The target was a bacterial ribonucleoside-diphosphate reductase.

Target sequence: MSGPRELPPTRPAITHRFQVAGHKGYITVGLYEDGSPGEIFITMAKEGSTLPGLMDALAATASLALQHGTPLYALCRRLAYMHFEPSGPTDNPEIPYAHSVVDYVFRWLALRFLPEDERAAIGVAGGTKDSPSCPTCGSPLLRRNGHASCPRCGEEAVGQG

Starting minibinder: EDNLRVYEAKRPDGSKVVILAVEIGSKIRAFTMIQDANGKLSKPIPEFIEDSDDFEKFLKERL

Modelled complex:
């Protein structure tokens, strides 16, 4: 009955060059006719390491999820702020530090494709790297009325004390 | 509700394991990332799992 939502043979795409901790790469996003993302490619420039193969496989998995109905928000909520090496400074002022290449990619996608309320829910709307993180999963915490909670796992943060 | 699950574990040897799994009907397509304690990445291994019982065993073997 339901199969994947196929992308057209000819489709528009957006390509973005990035650098995380000196590791250069490109994000390419293939778009459905309505402008929504349907596939992601992550191409890393460094040969002879495992990172390019990992990013290819991650992108393929994310594309499969999108094509089978996972909204981009769900991907970004799960994958933004993931801590994985390499991590470090970037050349994008909207994402000045990335906790991983994965973190960079999905924060960039959130900034580019998600509406403001979804960006705020993930914690990417302001571009601040000093946002507090969930102690369980590393996701940025959301603050409401002096209360901080994790949008990924629902856990409430307590301060040190 | 979505069909993506992310599993994370830090093993006793200091390695970090992250599994991304996409549920398609009763089948699961999974991808495992492993980074050892020295930061070295293993080759990715894509996995095709036939049902949820097999997936539970897959997780136990890797997490």

All structures and binding changes described here came from computation, not experiment.

## N3Y

With N3Y, the binder was predicted to hold the target far less tightly, and the parent sequence stayed. Binder N3, in a loop near the N-terminus, had hydrogen-bonded to target T70. The mutant could not be placed reliably, so its contacts were unknown, but a bulky tyrosine ring may have been unable to reproduce that short polar link.

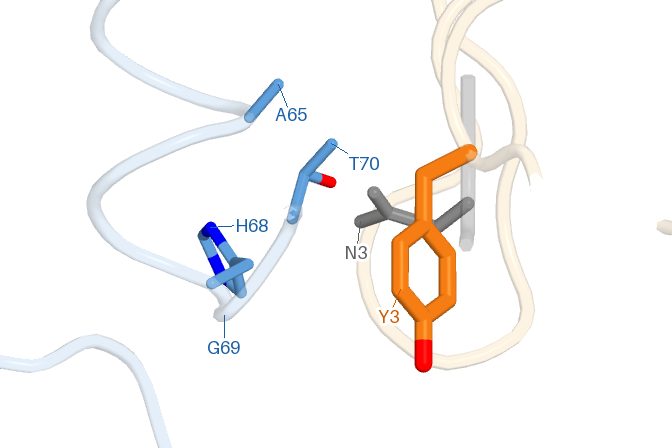
N3Y near target A65, H68, G69 and T70, with the old side chain in gray, the new one in orange and target residues in blue. In every panel, a dashed line is a polar contact in that particular model; only those that persist from model to model count as bonds in the text.

## I24R

The I24R mutant was built from the parent sequence and modelled as much the weaker binder, so it was dropped. I24, on the binder's second strand, had rested against target L64 and H68. Arginine gave no dependable binding mode, plausibly because it brought a long, charged side chain to a spot suited to compact hydrocarbon.

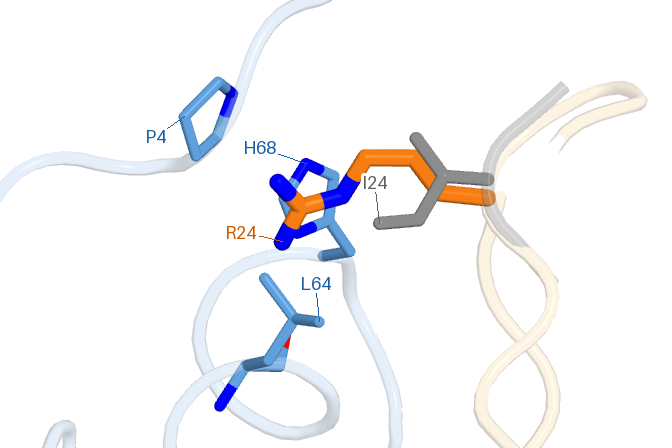
I24R overlaid on the parent pose, with target P4, L64 and H68.

## D2P

Introducing D2P loosened predicted binding, and it was not kept. Binder loop residue D2 had formed a salt bridge with target R78 while touching T70 and A74. Proline has no charge to offer R78 and also restricts the backbone. Either could have mattered, though the mutant's placement was too uncertain to tell.

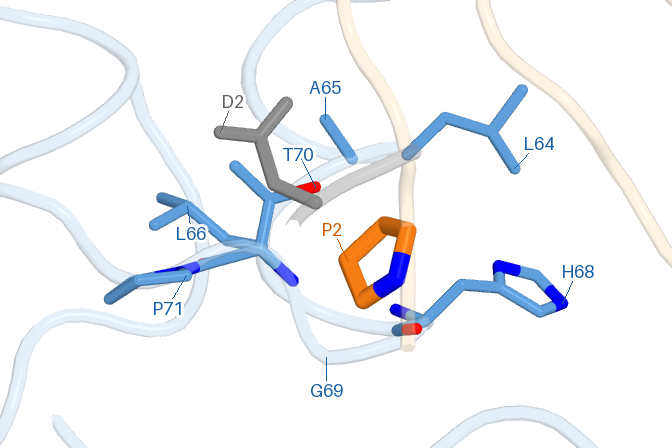
D2P overlaid on the parent pose, with target L64, A65, H68, T70 and nearby residues.

## L20I

All told, the L20I mutant was expected to bind far more strongly, and it became the parent sequence. On the binder's second strand, L20 had touched target T61 and L79. Isoleucine kept both and also reached L58. Elsewhere, binder V6 gained contact with target L79, while binder L41 lost a backbone hydrogen bond to target T50. Isoleucine branches at its beta carbon, a shape that favors strands, so it may have steadied the sheet against these helical target residues.

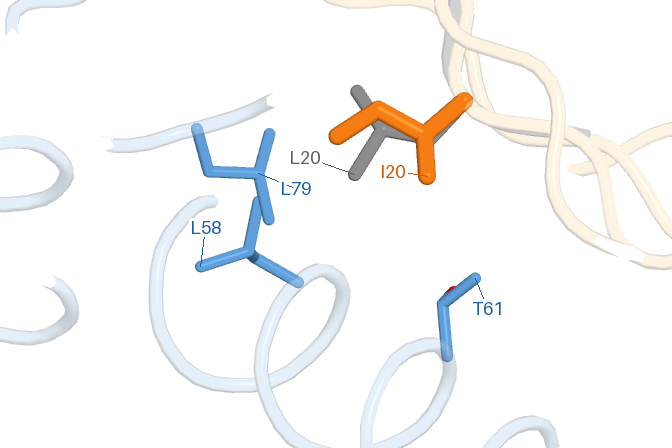
L20I with target L58, T61 and L79.

## L41A

Predicted binding for L41A was about equal to that of the parent sequence, which stayed. Binder loop residue L41 had lain against target T50, L51, L54 and F84. Alanine kept only the F84 contact but restored the backbone hydrogen bond to T50, and binder V18 lost touch with target F84. Shedding so much nonpolar contact at no clear cost suggested that this side chain contributed little, or that the hydrogen bond compensated.

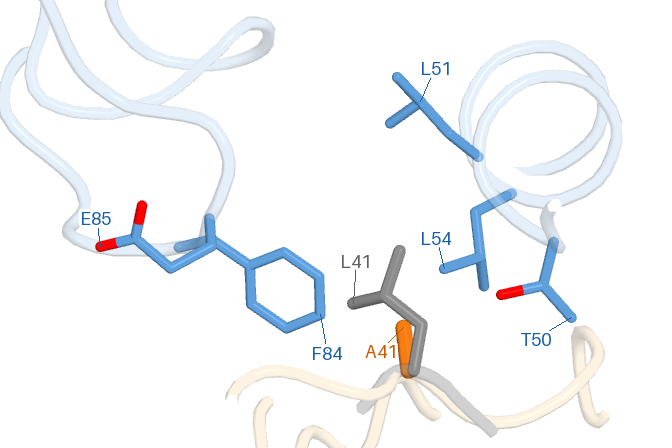
L41A with target T50, L51, L54, F84 and E85.

## D2W

With D2W, the modelled binder held the target far less tightly, so the replacement was discarded. In the current parent sequence, binder D2 touched target A74 and paired with R78. Tryptophan yielded no trustworthy arrangement of the complex. Like proline it removed the negative charge, and its large ring evidently offered nothing that made up for the salt bridge.

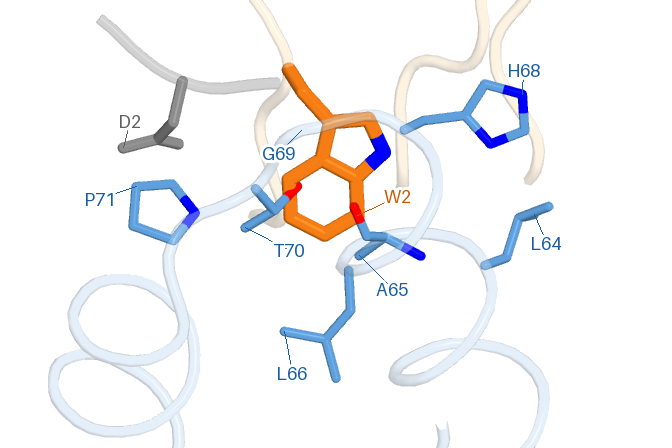
D2W overlaid on the parent pose, with target L64, A65, H68, T70 and nearby residues.

## R29F

Built next, the R29F mutant was computed to be the stronger binder and became the parent sequence. R29, on the binder's third strand, had touched only target L64, whereas phenylalanine covered both T61 and L64. Binder F31 also gained contact with target T61, and binder L41 traded its packing against target T50 for a backbone hydrogen bond. A broad, uncharged ring probably suited this largely nonpolar helix face better than arginine did.

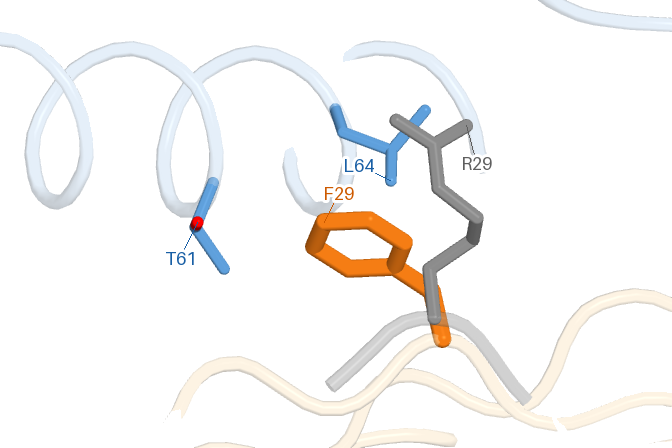
R29F with target T61 and L64.

## V6I

Introducing V6I made predicted binding much looser, and valine was retained. On the binder's first strand, both side chains touched target R78 and L79. The differences lay nearby: binder L4 lost its backbone hydrogen bond to target R78, and binder I20 lost contact with target L79. The extra carbon may have wedged the strand away from a closely fitting surface, showing how a conservative replacement can keep its own contacts yet disturb its neighbors.

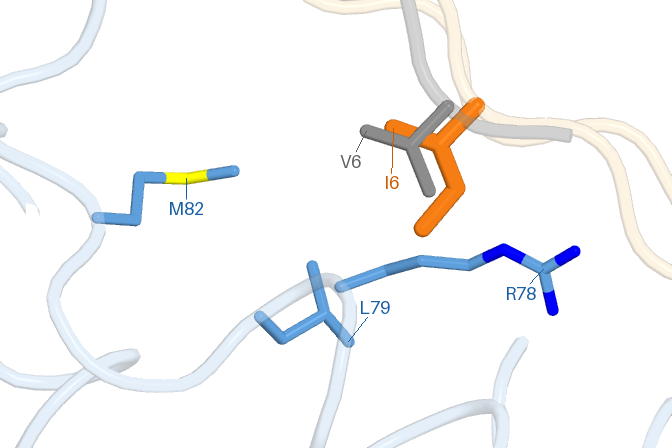
V6I with target R78, L79 and M82.

## F29V

Overall, the F29V mutant was predicted to bind far more weakly and was set aside. Binder F29 had spanned target T61 and L64, and with valine the position of the binder became uncertain. Since even arginine had supported a defined complex here, being nonpolar was apparently not enough. The side chain probably needed length to reach the helix.

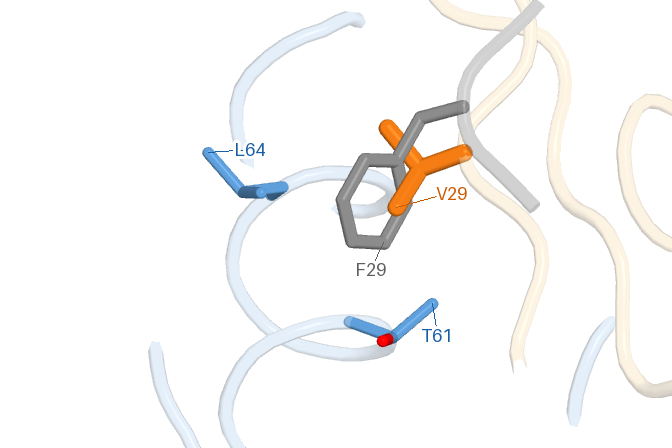
F29V with target T61 and L64.

## D2N

The computed affinity of D2N fell far below that of the parent sequence, so aspartate stayed. Binder D2's remaining contact was its salt bridge to target R78, and the mutant had no reliable pose. Asparagine is nearly the same size and shape but neutral, making this the cleanest test of the position. Together with proline and tryptophan, it pointed to the negative charge as the important feature.

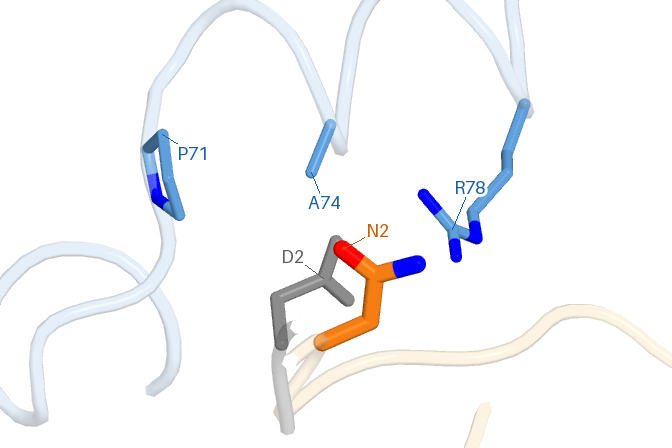
D2N overlaid on the parent pose, with target P71, A74 and R78.

## K43N

With K43N, the binder appeared about as tight in the prediction, and the parent sequence was unchanged. Binder loop residue K43 had only grazed target T50 and L54, and asparagine just brushed T50. Binder L41 regained packing against target T50, while binder P44 lost contact with target G53. A residue this peripheral probably had little to lose along with its charge.

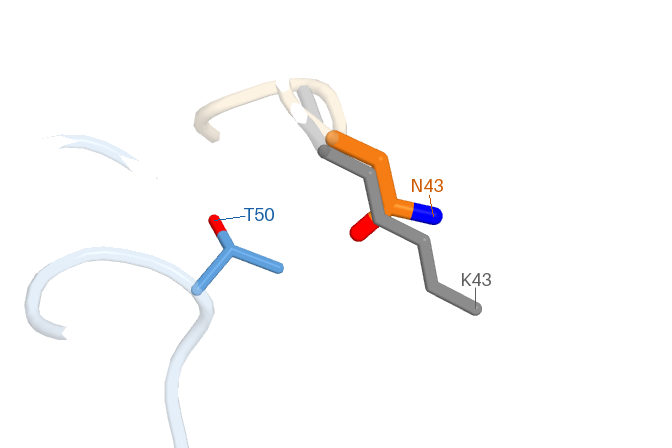
K43N with target T50.

## V6E

The V6E mutant came out as much the weaker binder in the model and was rejected. Binder V6 had nestled against target R78 and L79, and glutamate left the binding mode unresolved. An acid beside an arginine can look attractive, but here it would probably have put a charge against L79 as well. Alongside V6I, this suggested a snug site for a small nonpolar residue.

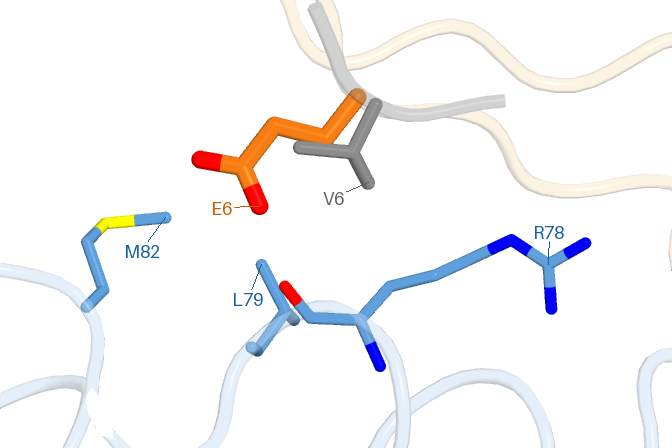
V6E overlaid on the parent pose, with target R78, L79 and M82.

## F31L

Introducing F31L tightened predicted binding, and this mutant became the parent sequence. On the binder's third strand, F31 had touched target L54, A57, L58 and T61. Leucine kept all of these except L54 and added nothing new, so the contacts alone did not explain the gain. A smaller, more flexible side chain may simply have fitted the helix with less strain.

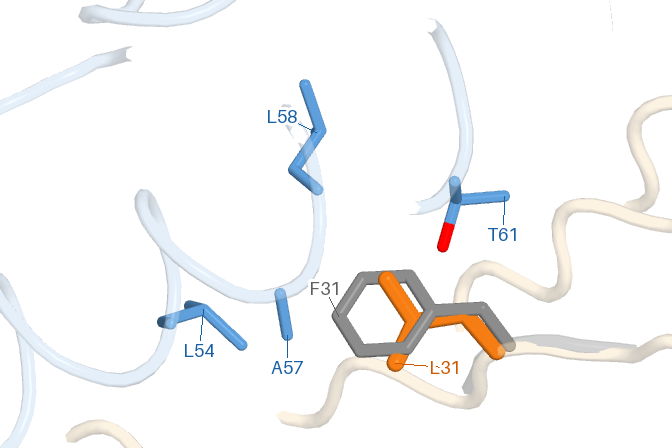
F31L with target L54, A57, L58 and T61.

## V22S

All told, the V22S mutant was expected to bind far more weakly, and it was not carried forward. V22, on the binder's second strand, had sat against target A65, and the serine version could not be positioned with confidence. Serine is smaller, polar and less inclined to form strands, so it may have cost both a nonpolar contact and some local structure.

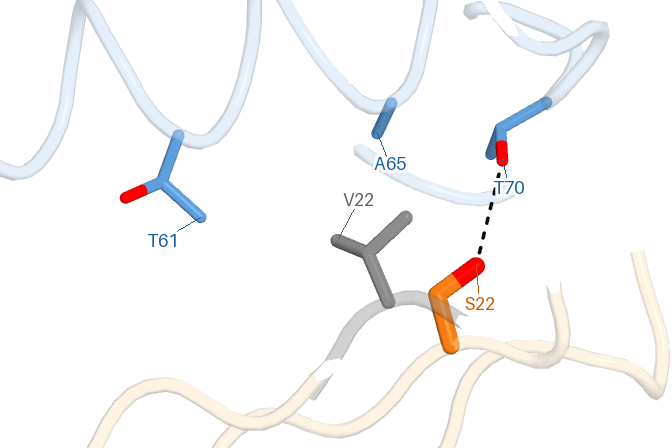
V22S with target T61, A65 and T70.

## I20V

Modelled binding for I20V roughly matched the parent sequence, so isoleucine stayed. Binder I20 had touched target L58, T61 and L79, while valine reached only T61, and binder M33 gained contact with target M82. That made the added L58 contact a doubtful explanation for the earlier L20I gain. The beta branching shared by isoleucine and valine fitted both results better, although the two replacements were tested in different backgrounds.

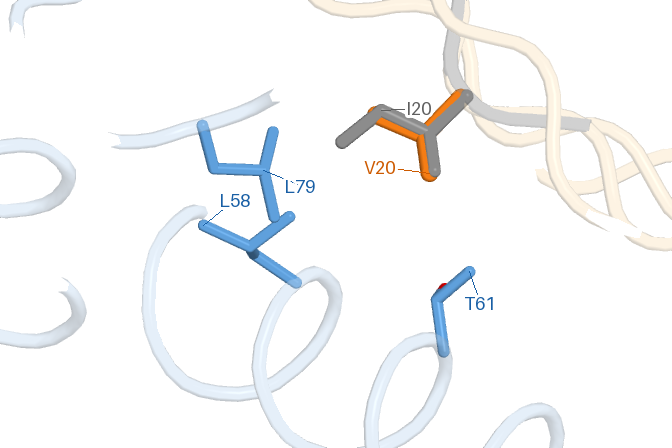
I20V with target L58, T61 and L79.

## K43R

With K43R, the binder was predicted to hold the target about as tightly, and lysine was kept. Both side chains made only glancing contact with target T50. As lysine, asparagine and arginine all behaved alike, this binder loop position seemed to have little influence on binding.

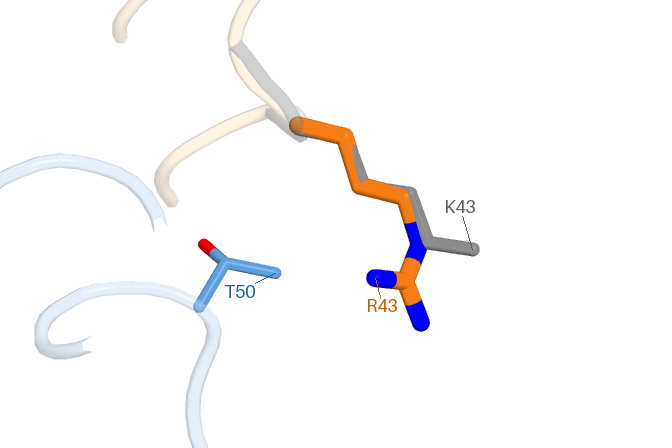
K43R with target T50.

## L41M

The L41M mutant was neither clearly stronger nor weaker in the prediction, and the parent sequence stood. Methionine reproduced binder L41's backbone hydrogen bond to target T50 and its contacts with L51, L54 and F84, though binder V18 lost touch with that F84. Like the alanine result, this suggested a loop position that tolerated nonpolar side chains of quite different sizes.

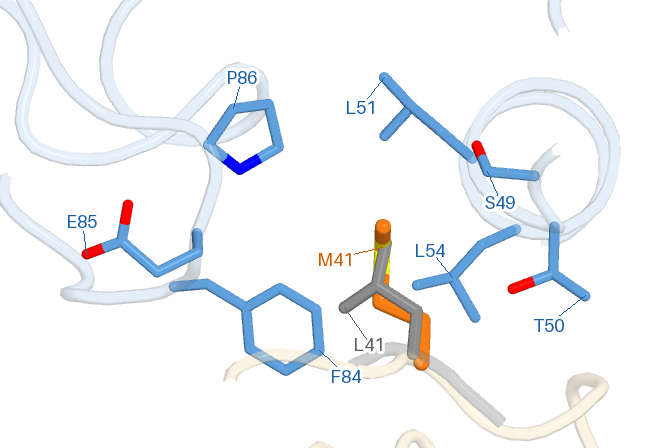
L41M with target T50, L51, L54, F84 and nearby residues.

## What the predictions favored

The best design carried L20I+R29F+F31L. It had a confidently modelled interface and was predicted to bind far more strongly than the starting minibinder.

Final sequence: EDNLRVYEAKRPDGSKVVIIAVEIGSKIFALTMIQDANGKLSKPIPEFIEDSDDFEKFLKERL

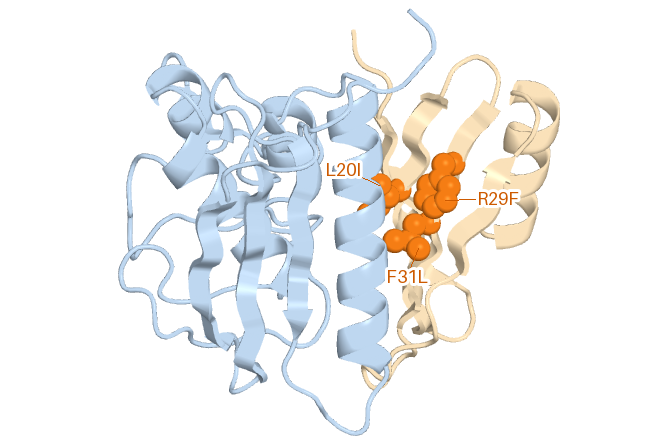
The whole final complex, with the target in pale blue, the binder in pale orange and side chains that differ from the start as orange spheres.

The predictions favored well-fitted nonpolar side chains on the binder's strands, facing the target's helical surface around A57, L58, T61, L64, A65 and L79. Binder position 20 did best with beta-branched isoleucine or valine, position 29 with a far-reaching phenylalanine, and position 31 with leucine rather than phenylalanine. Valine at 6 and 22 and isoleucine at 24 were worth preserving.

Near the binder's N-terminus, the predictions favored D2 for its salt bridge to target R78 and N3 for its hydrogen bond to target T70. The final model also linked binder E8 to target R152, and binder K16 and Q35 to the backbone of target H83 and E85, respectively, but those positions were never varied. Binder loop positions 41 and 43 accepted every replacement tried without a clear gain.

The changes to avoid, by these predictions, were removing the charge at binder position 2, putting a bulky ring at 3, enlarging 6, shrinking 29 to valine, and placing charged or polar side chains at 6, 22 or 24.